The target was a SIS domain-containing protein from Coriobacteriaceae, possibly a single domain of it. Its binding site was mostly helical, combining an early stretch of the chain with a later, partly aromatic surface.

Target sequence: MERMEGLYQNTLAETQELLDPTQLDHATKLIANARQVDIYTGSHNLYPAGMFRDRLFSAGKSATCHDNIEPQVCTALASGPDHVAIAISYSGLAPNLKDILPILSSRHVPVIVIGTPHCARIHPGFAAYLTVSDHESMTHRITQFASHIAVQYVLDSLYSSYFAKDYARCSEFLEHSFPYARLPGLK

Starting minibinder, 66 residues: MSKRERFTVYLEYLGLFVEIAEYARVGDPAGMRRRLAEAEALYDQAPDDMKPDILEIINYVKKKLQ

Modelled complex:
Amino acid sequence: MERMEGLYQNTLAETQELLDPTQLDHATKLIANARQVDIYTGSHNLYPAGMFRDRLFSAGKSATCHDNIEPQVCTALASGPDHVAIAISYSGLAPNLKDILPILSSRHVPVIVIGTPHCARIHPGFAAYLTVSDHESMTHRITQFASHIAVQYVLDSLYSSYFAKDYARCSEFLEHSFPYARLPGLK
Amino acid sequence: MSKRERFTVYLEYLGLFVEIAEYARVGDPAGMRRRLAEAEALYDQAPDDMKPDILEIINYVKKKLQ
Repeated sequence: MERMEGLYQNTLAETQELLDPTQLDHATKLIANARQVDIYTGSHNLYPAGMFRDRLFSAGKSATCHDNIEPQVCTALASGPDHVAIAISYSGLAPNLKDILPILSSRHVPVIVIGTPHCARIHPGFAAYLTVSDHESMTHRITQFASHIAVQYVLDSLYSSYFAKDYARCSEFLEHSFPYARLPGLK
Repeated sequence: MSKRERFTVYLEYLGLFVEIAEYARVGDPAGMRRRLAEAEALYDQAPDDMKPDILEIINYVKKKLQ
């Protein structure tokens, strides 16, 4: 029986193998070029997504991560080509993406997807794909314990890649925000 | 060095560089110097095509510490 620690370790190891350096670099460039990052996800993925939004704030990048479908739809309707969307869908079947994705397409918003290999096959035409392990799902573990950690790992990698892409600006902003360091992720 | 090993080195640098910026934020130049030394020690393992970008950040950090 796979113990909880082993489940986490195997899921992270597999996610490291699936994470494509070229896709990570492309997603990084999309974030760097965008005026605003809009994150679309639901359920337990809202927590790692919220942390990622707060890390972007600490580096001076504007971002949103709404927890309900109505503000998500409003955000998508207000977005345009100078935004980048991040859609987090482990299953590839998230109902809110069915409503959100057509809006983003009609408004010419580039979309980064974070999801399993299955998710990438279901939703063609995205600007970048960051792949997480489906080990937990493939072993019929339904709690998503390790899957949420894999999403966190990918988001931390993406943040760090973006930070390095514009290091001088991100570093200067991070330092200048220190006297007001009640922002999440600033320690 | 394999593609996987190259990516592992890249992720190590990403983590180091964010940590250096966090030490700068809290005003800890000793912490910055410790992580910079680790980044410099890892440099020989970096793939040749990554070295210019890595060096650019290393040099930026060195200027900040002057």

All structures and effects on binding described here came from computation, not from experiment.

The binder's first helix ran along the site, from Arg4 beside target Gln16 and Glu17 to Arg25 against target Leu174, Glu175 and Phe178. Its third helix placed Ile57, Tyr60 and Val61 around target Tyr167. Each candidate was built on and compared with the template, the best design up to that point.

Val26→Ile left predicted affinity about the same and was not kept. Either side chain rested against target Phe178, so the extra carbon appeared to add little.

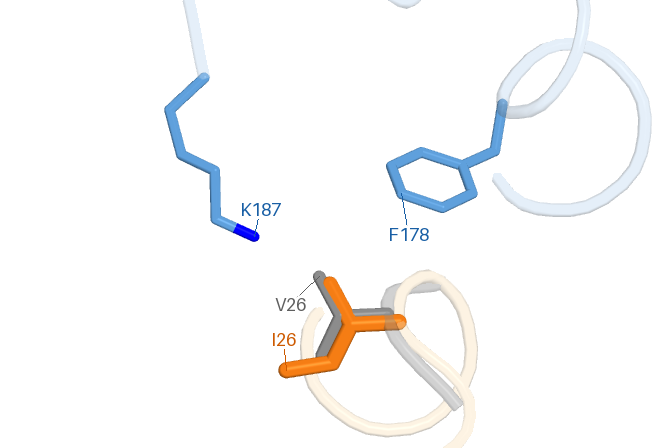
Val26→Ile near target Phe178 and Lys187, with the old side chain gray, the new one orange and target residues blue. Dashes in these pictures mark polar contacts in a single prediction; the discussion ignores those that don't recur across predictions.

Arg4→Asn was also level with the template by the score, and arginine stayed. Arginine had hydrogen-bonded to the backbone of target Gln16 and Glu17 and formed a salt bridge with Glu17, whereas asparagine made no stable contact. The contacts did not explain why this loss was tolerated.

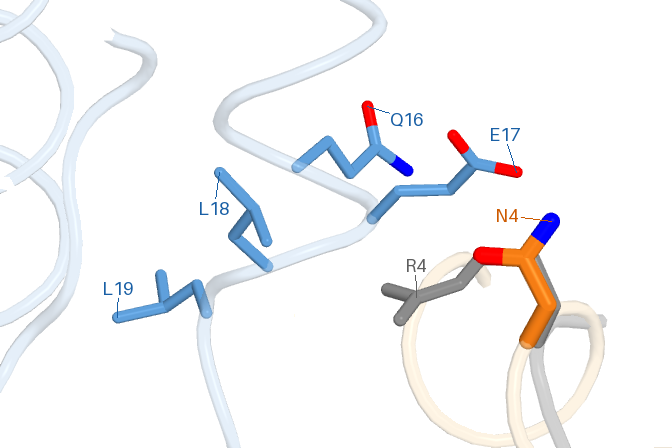
Arg4→Asn beside target Gln16, Glu17 and Leu19.

With Arg25→Asp, predicted affinity decreased sharply. Arginine had lain against target Leu174, Glu175 and Phe178, and the variant could not be placed reliably on the target. Aspartate probably lacked the reach for this packing, and would bring a negative charge close to Glu175.

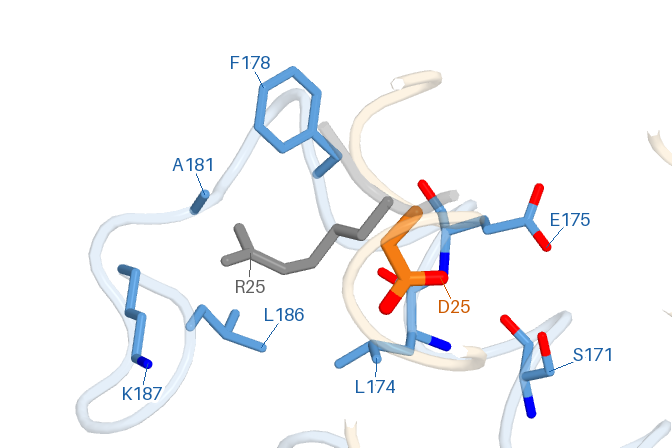
Arg25→Asp, overlaid on the template's pose, near target Leu174, Glu175 and Phe178.

The Ala21→Gln candidate was far less likely to bind, by the model. Alanine had fitted against target Phe163 and Tyr167, with a hydrogen bond from its backbone to Tyr167. No dependable binding arrangement emerged with glutamine, suggesting that this close approach left no room for a long polar side chain.

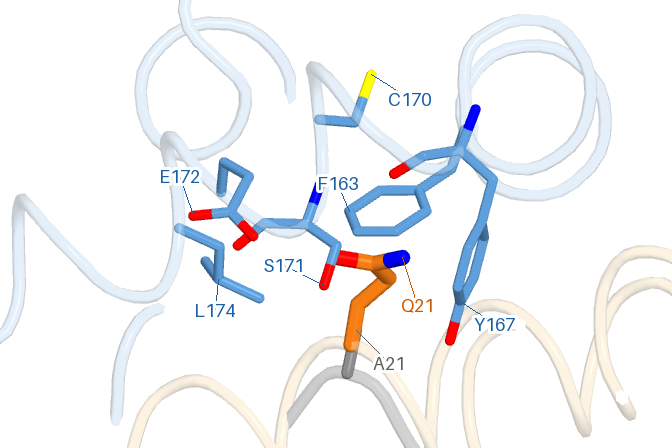
Ala21→Gln, overlaid on the template's pose, among target Phe163, Tyr167 and Ser171.

Leu11→Val was inferior by the score. Both residues only grazed target Tyr153 and Ser157, so the contacts offered no clear reason. Valine's lower preference for helices may have contributed.

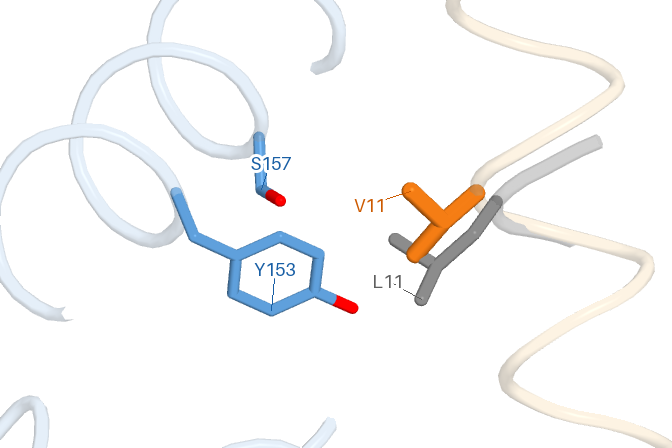
Leu11→Val opposite target Tyr153 and Ser157.

Glu22→Met increased predicted affinity, and this candidate became the template. Glutamate had made marginal contact with target Leu174, while methionine packed against it. A flexible nonpolar side chain plausibly suited the leucine surface better in this setting.

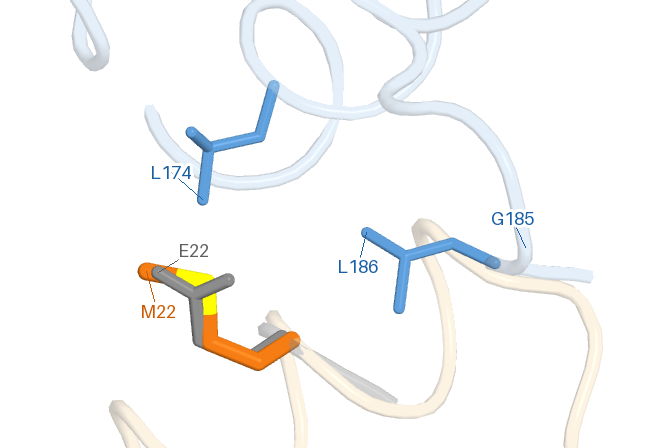
Glu22→Met near target Leu174 and Leu186.

On the Met22 template, Arg4→Gln decreased predicted affinity. Here arginine hydrogen-bonded to the backbone of target Gln16, Glu17 and Leu19. Glutamine kept only the Gln16 bond and the packing against Glu17, and binder Val26 also lost contact with target Phe178. Either loss may have mattered.

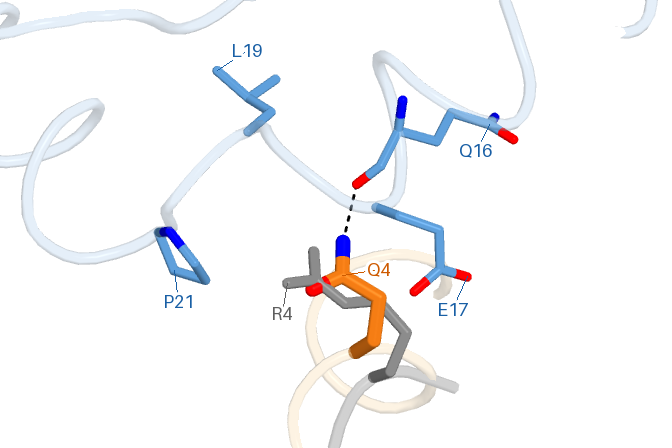
Arg4→Gln beside target Gln16, Glu17 and Leu19.

Phe7→Tyr made binding much less likely, by the model. Phenylalanine had nestled against target Leu19, Pro21 and Leu24, but tyrosine retained only Pro21. The added hydroxyl probably fitted poorly in this nonpolar patch and displaced the ring.

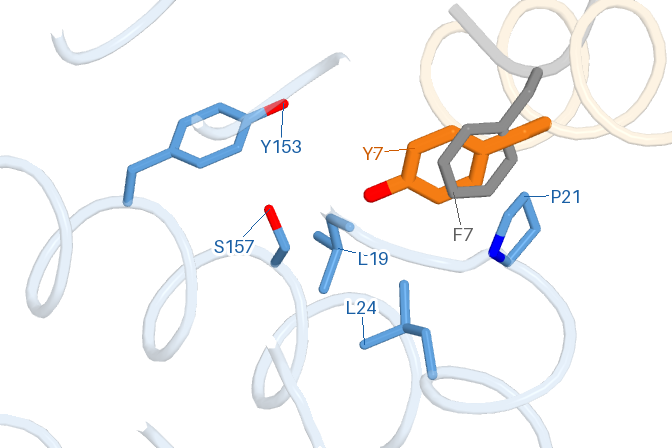
Phe7→Tyr facing target Leu19, Pro21 and Leu24.

The candidate carrying Ile57→His was inferior by the score. Isoleucine had packed against target Ala164 and Tyr167; histidine kept the Tyr167 contact and hydrogen-bonded to the Ala164 backbone. Hydrogen bonds from binder Arg4 to target Leu19 and from binder Ala21 to target Tyr167 disappeared, suggesting that the polar ring disturbed the wider fit.

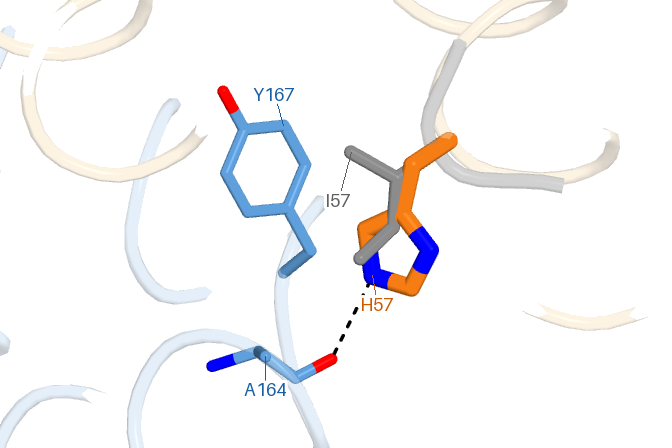
Ile57→His next to target Ala164 and Tyr167.

Predicted affinity decreased with Arg4→Lys. Lysine lay against target Gln16 and Glu17 but made none of arginine's backbone hydrogen bonds. Positive charge alone apparently could not replace the branched guanidinium group, which can donate several such bonds.

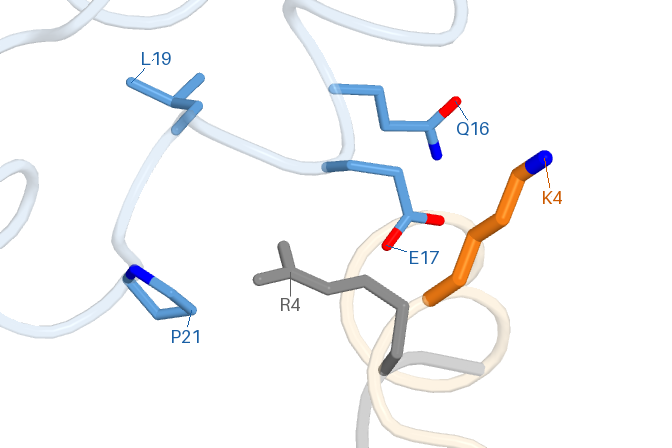
Arg4→Lys near target Gln16, Glu17 and Leu19.

Arg4→Asn, repeated on the Met22 template, was less likely to bind, by the model. The short side chain scarcely reached target Gln16 and Glu17, and the backbone hydrogen bonds were lost. The same substitution had been neutral earlier, perhaps because arginine then lacked its bond to target Leu19.

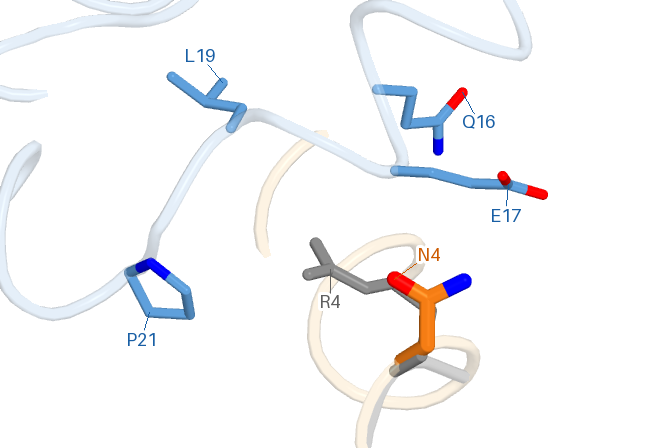
Arg4→Asn with target Gln16, Glu17, Leu19 and Pro21.

Met50→Arg was superior by the score and joined Met22 in the template. Methionine, in the third helix, had made no lasting contact with the target, whereas arginine formed a salt bridge with target Asp25. The gain probably came from pairing an idle position with a reachable acidic residue.

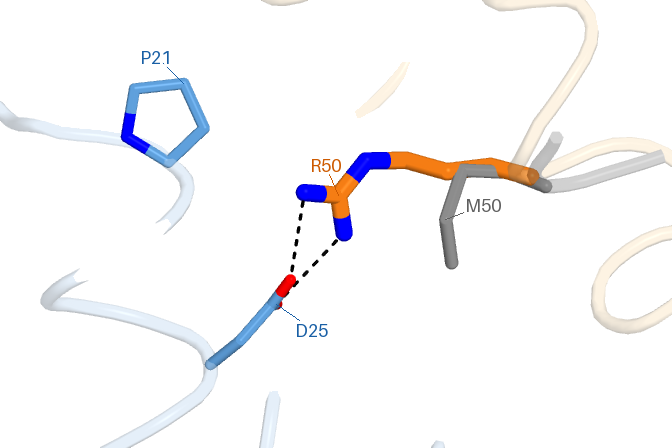
Met50→Arg near target Pro21 and Asp25.

Leu14→Pro caused a large decrease in predicted affinity. Proline kept leucine's contacts with target Ser160 and Ser161 and added Ala164. Binder Arg6, Phe7 and Tyr10 gained contacts with target Pro21, Gln16 and Asp25, respectively, but binder Arg4 lost its hold on target Gln16 and Glu17. Proline cannot donate a backbone hydrogen bond and probably distorted the first helix.

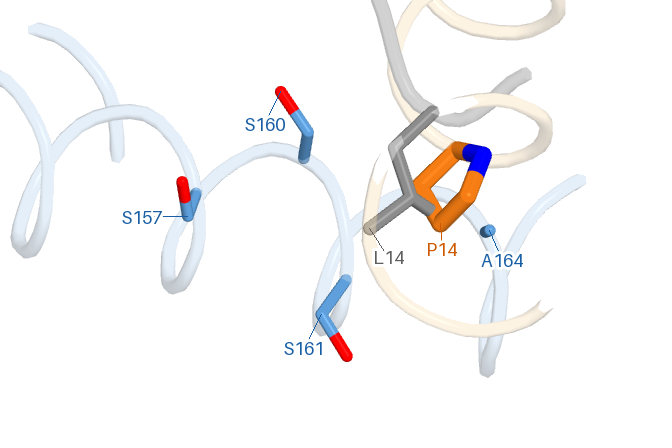
Leu14→Pro opposite target Ser160, Ser161 and Ala164.

Together, Arg4→Gln, Tyr13→Ile and Met22→Glu increased predicted affinity, and all three entered the template alongside Arg50. Gln4 preserved the hydrogen bonds to the backbone of target Gln16 and Leu19, and packed against Glu17 without bonding to it. Neither residue at position 13 engaged the target steadily. The restored Glu22 packed against target Leu174, which methionine by then only brushed.

Elsewhere, binder Leu11 gained contact with target Ser157 and binder Leu14 with target Ala164. Binder Thr8 exchanged a hydrogen bond to target Gln16 for packing, and binder Phe7 and Leu11 left target Leu19. The helix may have settled differently, but no single substitution could be credited, particularly as earlier comparisons had favored Arg4 and Met22.

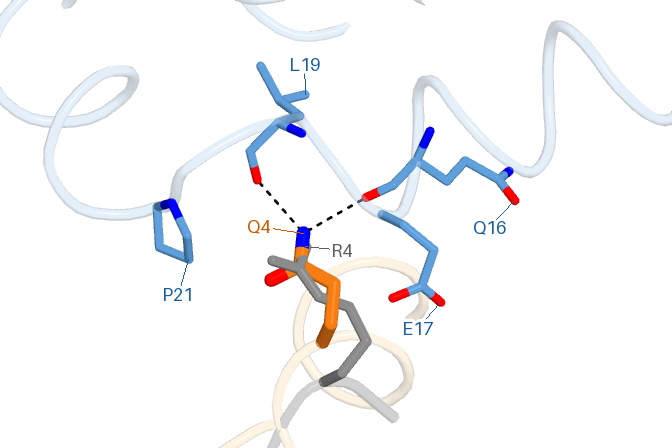
Arg4→Gln with target Gln16, Glu17, Leu19 and Pro21.

Val61→Thr made no appreciable difference to predicted affinity and was not adopted. Valine had packed against target Tyr167, while the similarly shaped but more polar threonine only skimmed it. This contact seemed to contribute little.

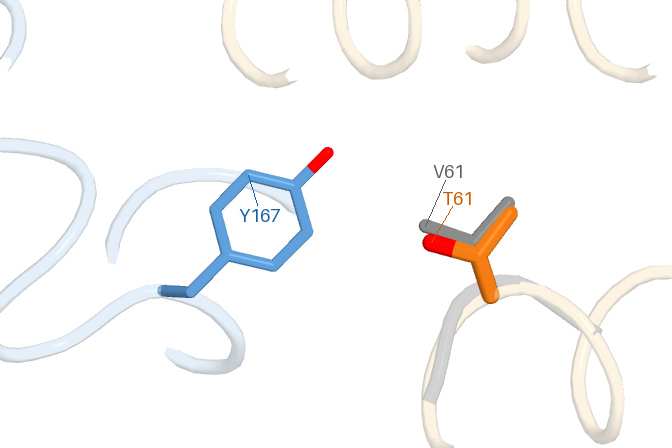
Val61→Thr beside target Tyr167.

A candidate combining Leu11→Phe, Ala21→Pro and Val61→Trp was far inferior by the score. Phe11 retained contact with target Leu24 and Ser157, Trp61 added a hydrogen bond to target Tyr167, and binder Thr8 lost contact with target Gln16. Pro21 still met target Phe163 and Ser171 and added Leu174, but lost alanine's backbone hydrogen bond to Tyr167. Proline within the helix was a plausible cause, although its effect could not be separated from those of the two bulky rings.

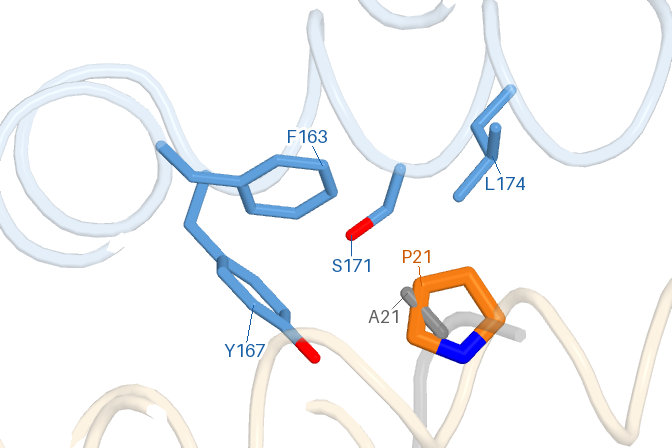
Ala21→Pro among target Phe163, Tyr167, Ser171 and Leu174.

The Ala24→Gly candidate was about as likely to bind as the template, by the model, and alanine was retained. Removing the methyl group reduced packing against target Glu175 to a glancing contact, apparently at little cost.

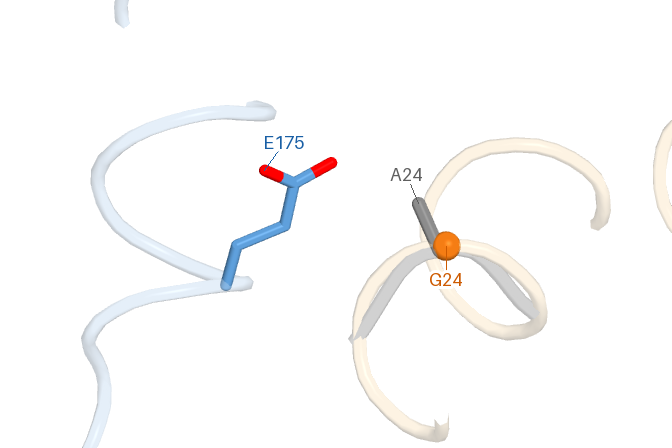
Ala24→Gly next to target Glu175.

With Thr8→Ile, predicted affinity was essentially unchanged, and the template stood. Both residues packed against target Gln16, and binder Phe7 regained contact with target Leu19 without evident benefit.

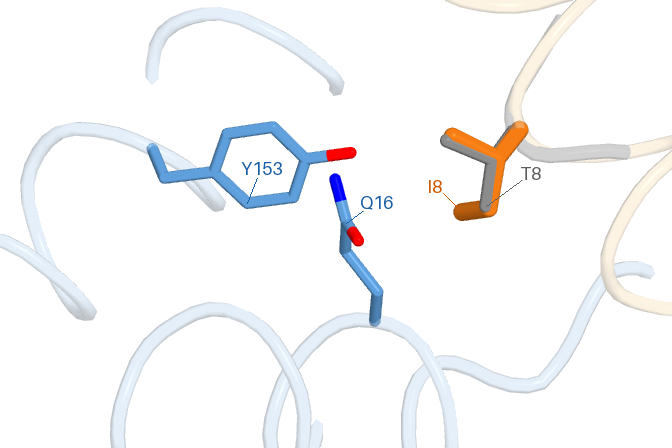
Thr8→Ile near target Gln16 and Tyr153.

The best design overall differed from the start by Arg4→Gln, Tyr13→Ile and Met50→Arg, position 22 having returned to glutamate. It was far superior to the start by the score, and its interface was predicted with confidence.

Final sequence: MSKQERFTVYLEILGLFVEIAEYARVGDPAGMRRRLAEAEALYDQAPDDRKPDILEIINYVKKKLQ

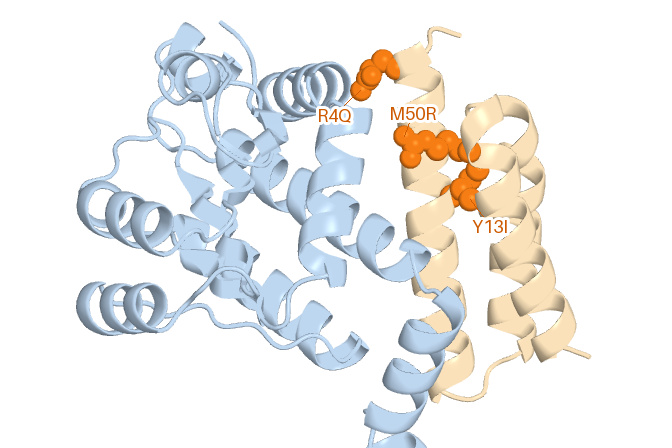
The final complex, with the target pale blue, the binder pale orange and side chains differing from the start as orange spheres.

For this target, the predictions favored an unbroken first helix with a largely nonpolar face: Phe7 against target Pro21 and Leu24, Leu11 against Leu24 and Ser157, Leu14 and Val18 around target Ser160, and a small Ala21 beside target Phe163. Binder Phe17, Ile57 and Tyr60 surrounded target Tyr167, with isoleucine preferred to histidine at position 57. Long, positively charged side chains suited the acidic flanks, with Arg25 and Lys64 near target Glu175 and Arg50 paired with target Asp25.

Binder position 4 generally fared best with a side chain able to make several hydrogen bonds to the target backbone, although the preference there and at position 22 depended on the surrounding sequence. Positions 8, 24, 26 and 61 tolerated the modest changes tried. The predictions disfavored a hydroxyl on the ring at position 7, valine at 11, glutamine at 21, aspartate at 25 and proline within the first helix.